A methionine, one turn of helix away from a phenylalanine, marks the middle of this site on a bacterial DUF5069 domain-containing protein. Aspartates and arginines line its edges. The binder is a 68-residue miniprotein that presents two helices to it.

Target: MAYPRSPRDQERDMYYFPRMTDKIRLHLKGELDEDYLEQFGNGFDGRCCAFLKVDHADVIAQVKAGKSDTEVLTWCFESGHSATEDDILMFNAFMSKRGWRDDTSDYIAEIKARNNISDRDDIQTFFDLIEADEERI

Starting binder: SLKQYSKQDLIDMAVDKALGEFKKEVKSYPGFDKSNPKDYKFYKKLEQKYFDKVVAGFYKLLSKRDAE

Every structure and every effect on binding described here is computed, and none is measured. Swaps always refer to the binder, and each mutant is compared with the working design, the best so far.

Q: Binder E47, in helix 2, forms salt bridges with target R47 and R98. What does E47->Q do?

A: Computed binding goes down. Glutamine hydrogen-bonds to target D103 instead, while binder Y43 loses its bond to R98 and binder K23 leaves target D102 and D103. The missing charge and these losses probably both contribute.

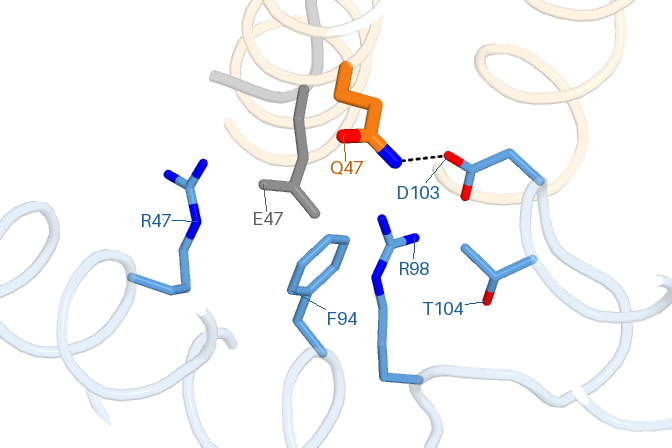
E47->Q near target R47, R98 and D103, with the old side chain gray, the new one orange and target residues blue. Each close-up shows one of several predicted models, with close polar atoms joined by dashes; a bond that most other predictions lack is treated as absent in the text.

Q: What about E47->K/F58->M, which changes that glutamate and the helix 2 ring resting on target D86 and M90?

A: The mutant comes out far behind in the prediction, with no reliable placement on the target. Lysine may be repelled by the arginines, and methionine lacks a flat face, but their effects cannot be separated.

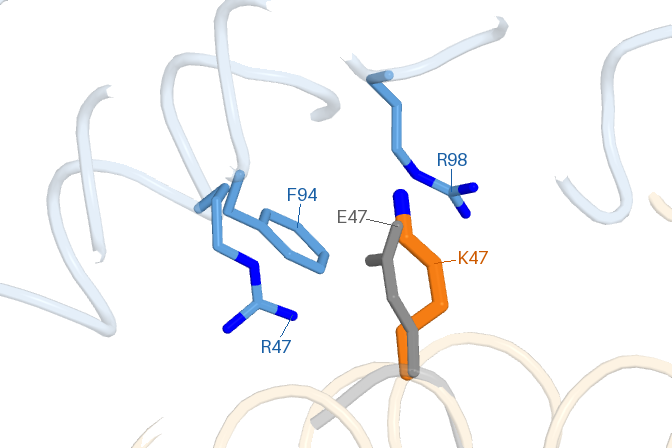
E47->K, overlaid on the earlier pose, with target R47, F94 and R98.

Q: In helix 2, V55 leans on target M90, and F58 on D86 and M90. How does V55->T/F58->Y fare?

A: It is predicted to be advantageous and becomes the working design. Tyrosine keeps the ring's contacts and hydrogen-bonds to D86, while threonine only grazes M90. Binder F51 now reaches M90, and binder Y40 bonds to the backbone of target G43. Neither swap alone can claim the gain.

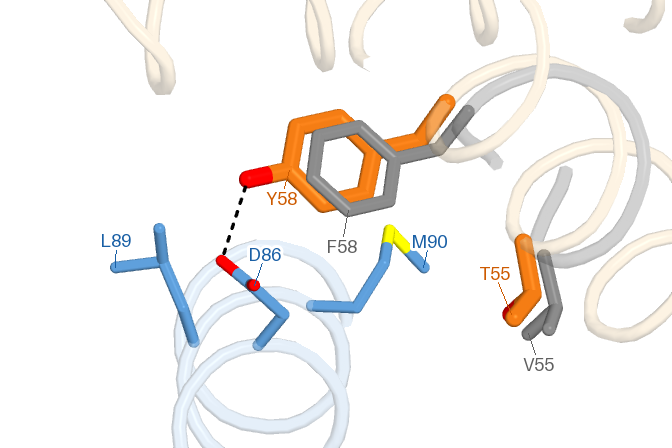
V55->T/F58->Y beside target D86, L89 and M90.

Q: Neighboring binder V54 also touches target M90. What follows from V54->M?

A: Computed binding goes up, and the swap is carried forward. Methionine spans target M90 and F94, so its longer, flexible chain probably fills this hydrophobic patch better. Helix 1 trades some contacts, with V15 reaching target K97 and K23 bonding to the backbone of target R101.

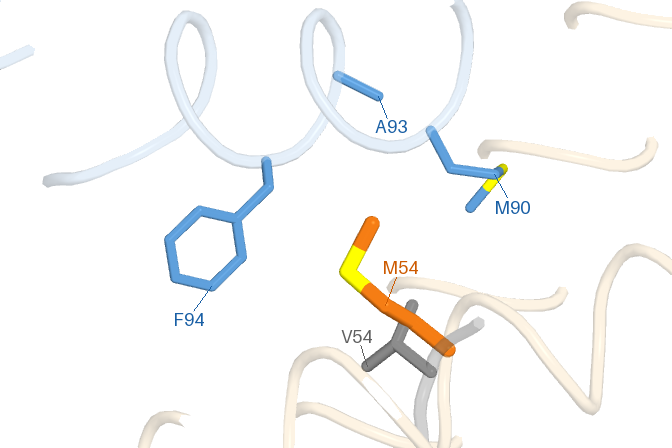
V54->M with target M90, A93 and F94.

Q: G20, in helix 1, has no lasting contact with the target. Does G20->A matter?

A: It is predicted to be harmless but brings no gain, so it is not kept. Alanine generally suits a helix better than glycine, but it makes no steady contact either.

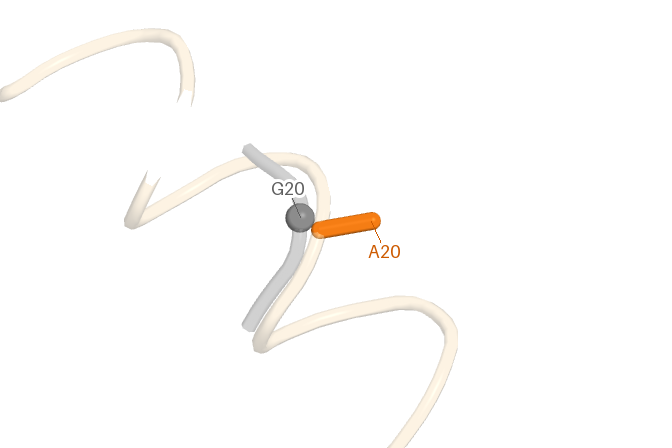
G20->A, with no target residue near enough to draw.

Q: In helix 2, Q48 hydrogen-bonds to target R47, while Y58 bonds to D86 and covers M90. What happens with Q48->I/Y58->H?

A: The pair is predicted to be very damaging, and the binding position becomes uncertain. Isoleucine's side chain cannot hydrogen-bond, and histidine is smaller and more polar than tyrosine. Either could be responsible.

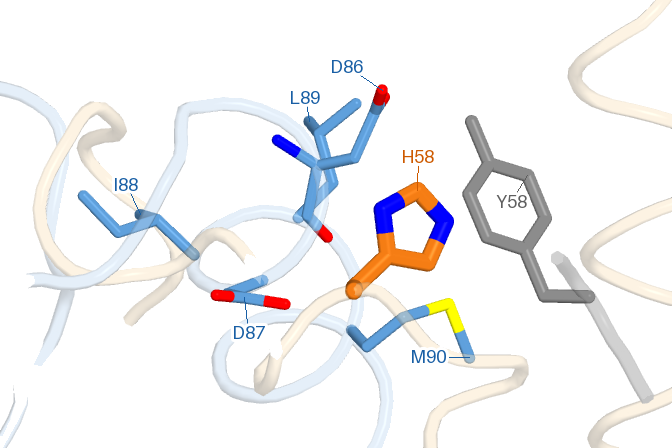
Y58->H, overlaid on the earlier pose, near target D86, L89 and M90.

Q: Q8 and D9, early in helix 1, make no steady target contacts. What does Q8->K/D9->E bring?

A: Computed binding stays about level, and the working design stands. Neither new residue engages the target, which probably explains why the added charge matters so little.

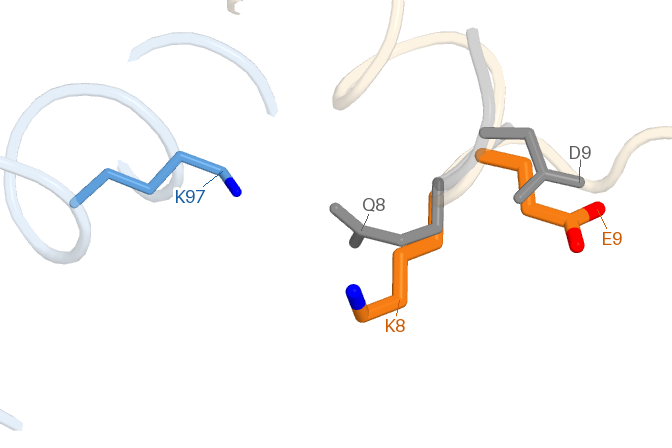
Q8->K/D9->E with target K97.

Q: F22, in helix 1, lies against target D103. What is the effect of F22->M?

A: It is predicted to be tolerated, without earning a place. Methionine only brushes target R98 and D103. Binder D16 gains a salt bridge to target K97 while binder Y50 leaves F94, so gains and losses may cancel.

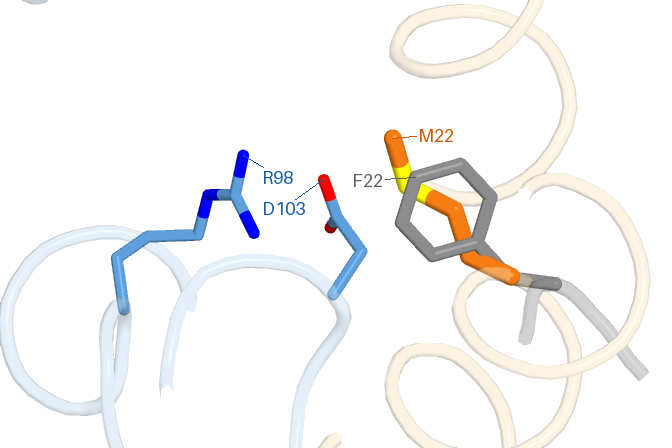
F22->M beside target R98 and D103.

Q: I11, also in helix 1, sits against target L89 and M90. And I11->M?

A: The prediction hardly moves, so isoleucine stays. Methionine holds both contacts and reaches target D86, but binder F51 and T55 lose touch with M90. Either hydrophobic shape seems to serve.

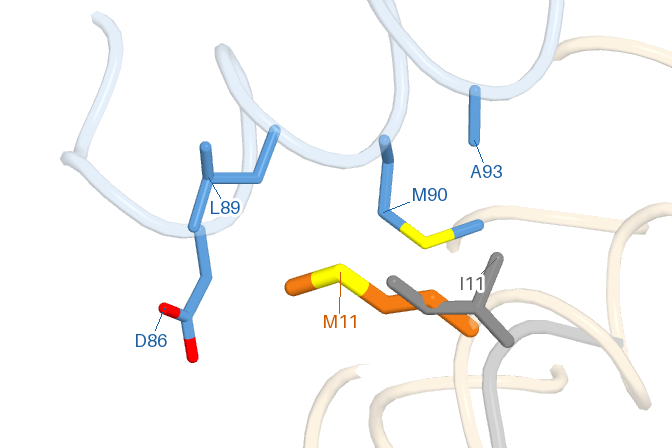
I11->M with target D86, L89 and M90.

Q: Binder Y58 bonds to target D86 and rests on D86 and M90. What does Y58->F do?

A: It comes out about even in the prediction, and tyrosine is retained. Phenylalanine keeps the packing without the hydrogen bond, suggesting that the hydroxyl adds little in this design.

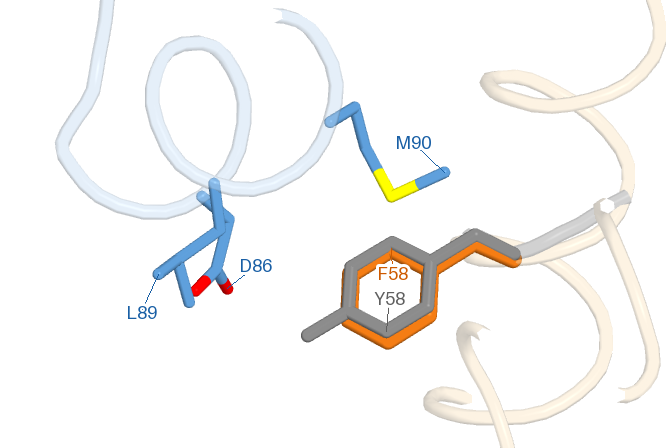
Y58->F against target D86, L89 and M90.

Q: Binder E47 now touches target F94 as well as pairing with R47 and R98. How does E47->Q fare in this setting?

A: This time it is predicted to be harmless, though it is not adopted. Glutamine only skims those residues. Perhaps the improved packing around target M90 makes the salt bridges less necessary.

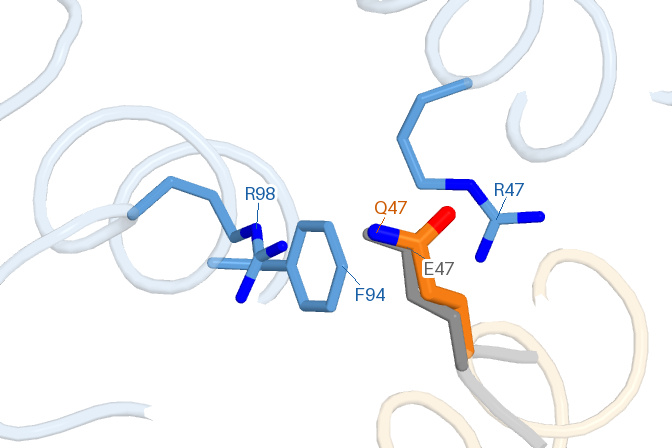
E47->Q with target R47, F94 and R98.

Q: In helix 1, L19 and F22 rest against target loop residues D102 and D103, respectively. What comes of L19->H/F22->K?

A: Computed binding goes down sharply, and no dependable arrangement emerges. Although lysine might seem suited to an acidic loop, the pair removes nonpolar bulk that may support the contact or the binder's own fold.

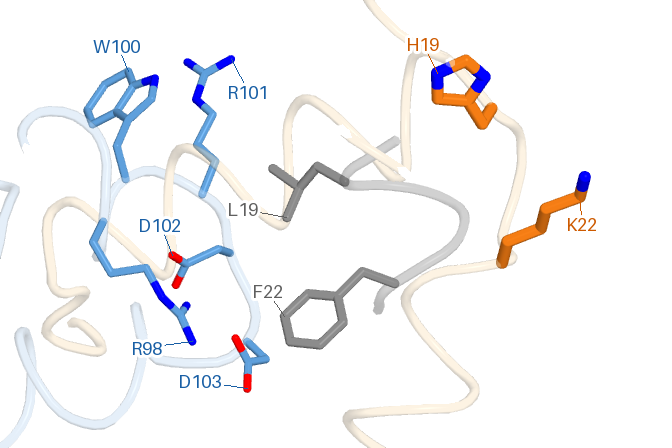
L19->H/F22->K, overlaid on the earlier pose, by target R98, D102 and D103.

Q: Y40, in helix 2, has no persistent target contact in the working design. What about Y40->F?

A: It is predicted to be tolerated, and the working design is unchanged. Phenylalanine also stays clear, so the earlier bond to target G43 appears dispensable.

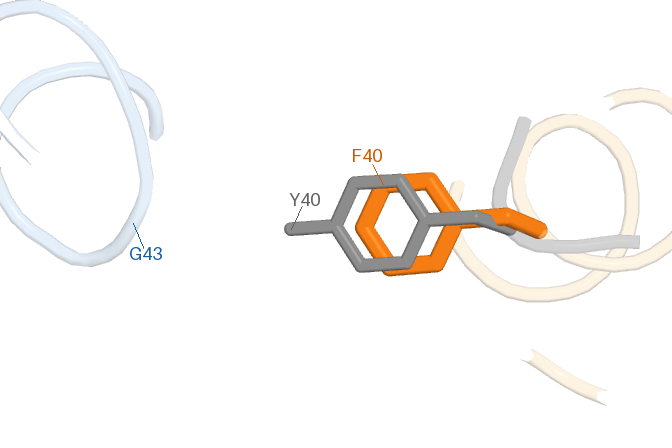
Y40->F near target G43.

Q: Binder loop residue K34 grazes target D103 and T104, while Y58 engages D86 and M90. How does K34->R/Y58->Q do?

A: It is predicted to be very harmful, leaving the binder without a trustworthy fit. Arginine preserves the charge, whereas glutamine removes the ring over M90, making the latter the likelier cause.

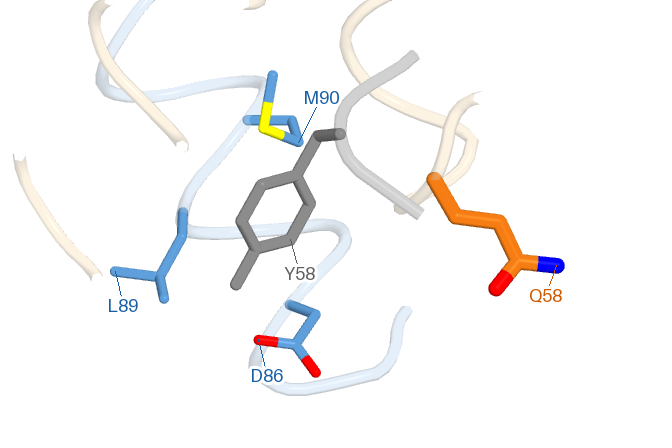
Y58->Q, overlaid on the earlier pose, with target D86, L89 and M90.

Q: The binder's F51, in helix 2, nestles among the target's own F51, M90, F91 and F94. What does F51->V change?

A: Computed binding is about the same, and the swap is set aside. Valine touches only F94, and binder T55 loses M90. The contacts do not explain why so much packing can go.

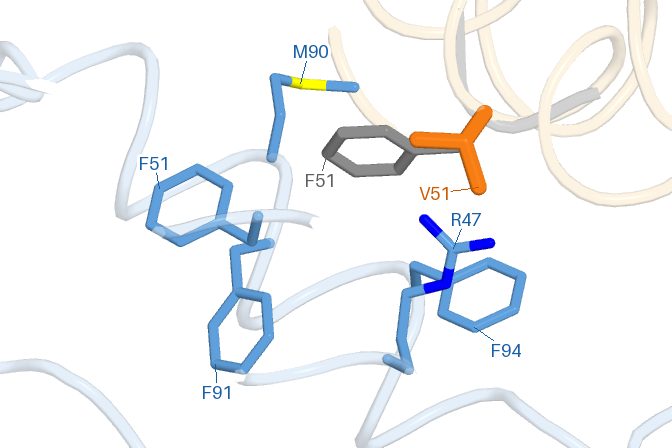
Binder F51->V with target F51, M90, F91 and F94.

Q: Binder Q48 bonds to target R47, and Y58 lies on D86 and M90. What is the result of Q48->R/Y58->K?

A: The mutant falls far behind in the prediction, with its placement unresolved. The new arginine may repel target R47. Lysine could in principle pair with D86, but would give up the ring's cover of M90.

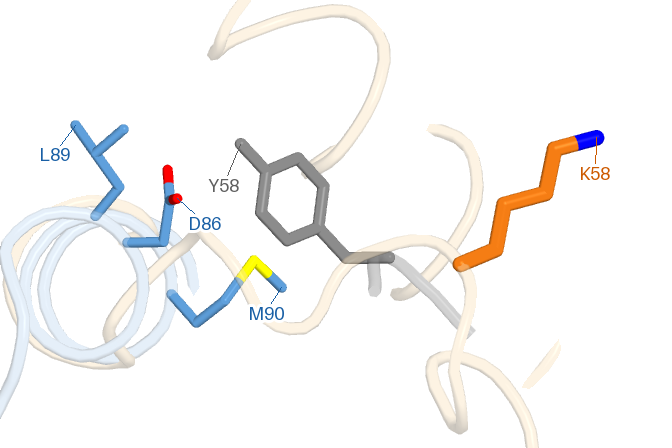
Y58->K, overlaid on the earlier pose, with target D86, L89 and M90.

Q: Binder K34 lightly contacts target D103 and T104, and E47 meets R47, R98 and F94. What does K34->R/E47->L do?

A: Computed binding drops steeply, and the binder shifts. Leucine settles against target R47, A50 and F94, while R34 brushes target G43. Binder V15 and L19 move onto F94, and the contacts of L19 and F22 with the acidic loop vanish. A greasy residue at 47 may favor this poorer arrangement.

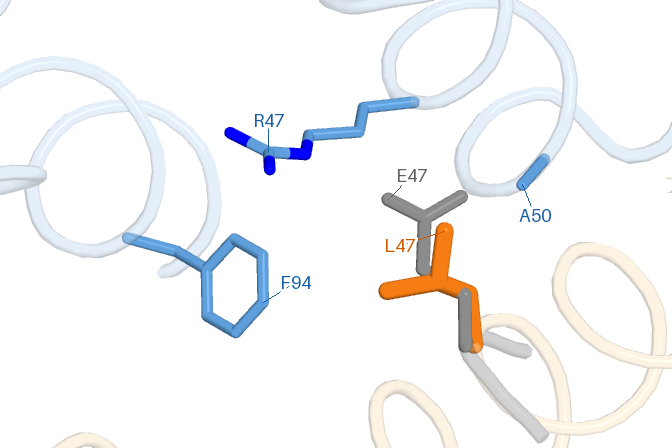
E47->L with target R47, A50 and F94, the old binder overlaid on the new pose.

Q: Starting from those same K34 and E47 contacts, how does K34->R/E47->Q compare?

A: It is predicted to be tolerated, with no gain to keep. Glutamine again skims target R47, F94 and R98, and binder R34 sits near the like-charged R98. Since R34 is acceptable here, Y58->Q and E47->L are the probable culprits in its other pairings.

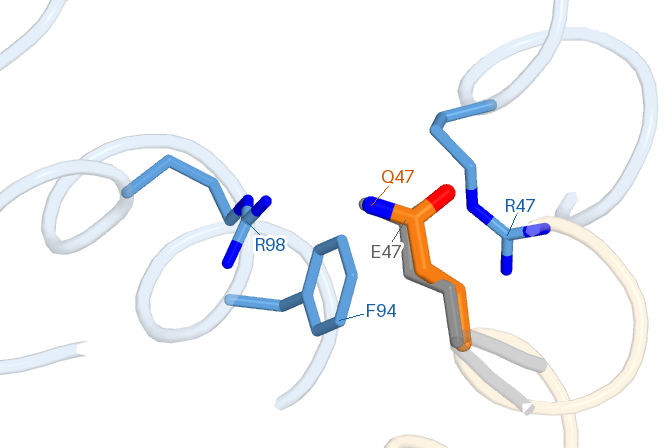
E47->Q beside target R47, F94 and R98.

The best design overall carries V54->M/V55->T/F58->Y. It comes out far ahead of the start in the prediction, and its interface is modelled with confidence.

Final binder: SLKQYSKQDLIDMAVDKALGEFKKEVKSYPGFDKSNPKDYKFYKKLEQKYFDKMTAGYYKLLSKRDAE

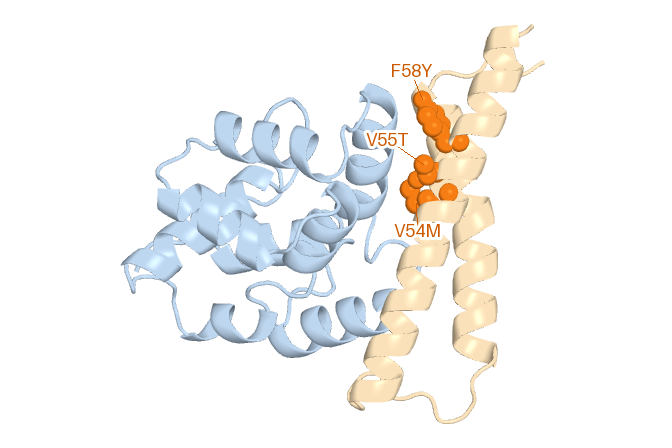
The final complex, with the target pale blue, the binder pale orange and the changed side chains as orange spheres.

The predictions favor hydrophobic cover of target M90 and F94. Methionine at binder 54 reaches both, and is the only single swap predicted to be helpful. Position 58 does well with tyrosine or phenylalanine, position 11 with isoleucine or methionine, and position 51 accepts valine as well as phenylalanine.

Around this patch, the modelled interface rests on polar partners: binder K7 with target D86, D12 with K97, Y43 with R98 and D103, Q48 with R47, and Y59 with T84 and D87. None of these is changed alone, so their individual worth is unknown. Facing the target's arginines, binder 47 is safest as glutamate, with glutamine tolerated in the improved design. Beside the acidic loop, the predictions favor keeping L19 and a nonpolar residue at 22.

The predictions argue against lysine or leucine at 47, against replacing the six-membered ring at 58, and against making 19 and 22 polar together, although each warning comes from paired swaps. The changes tried at 8, 9, 20 and 40 make little difference to computed binding.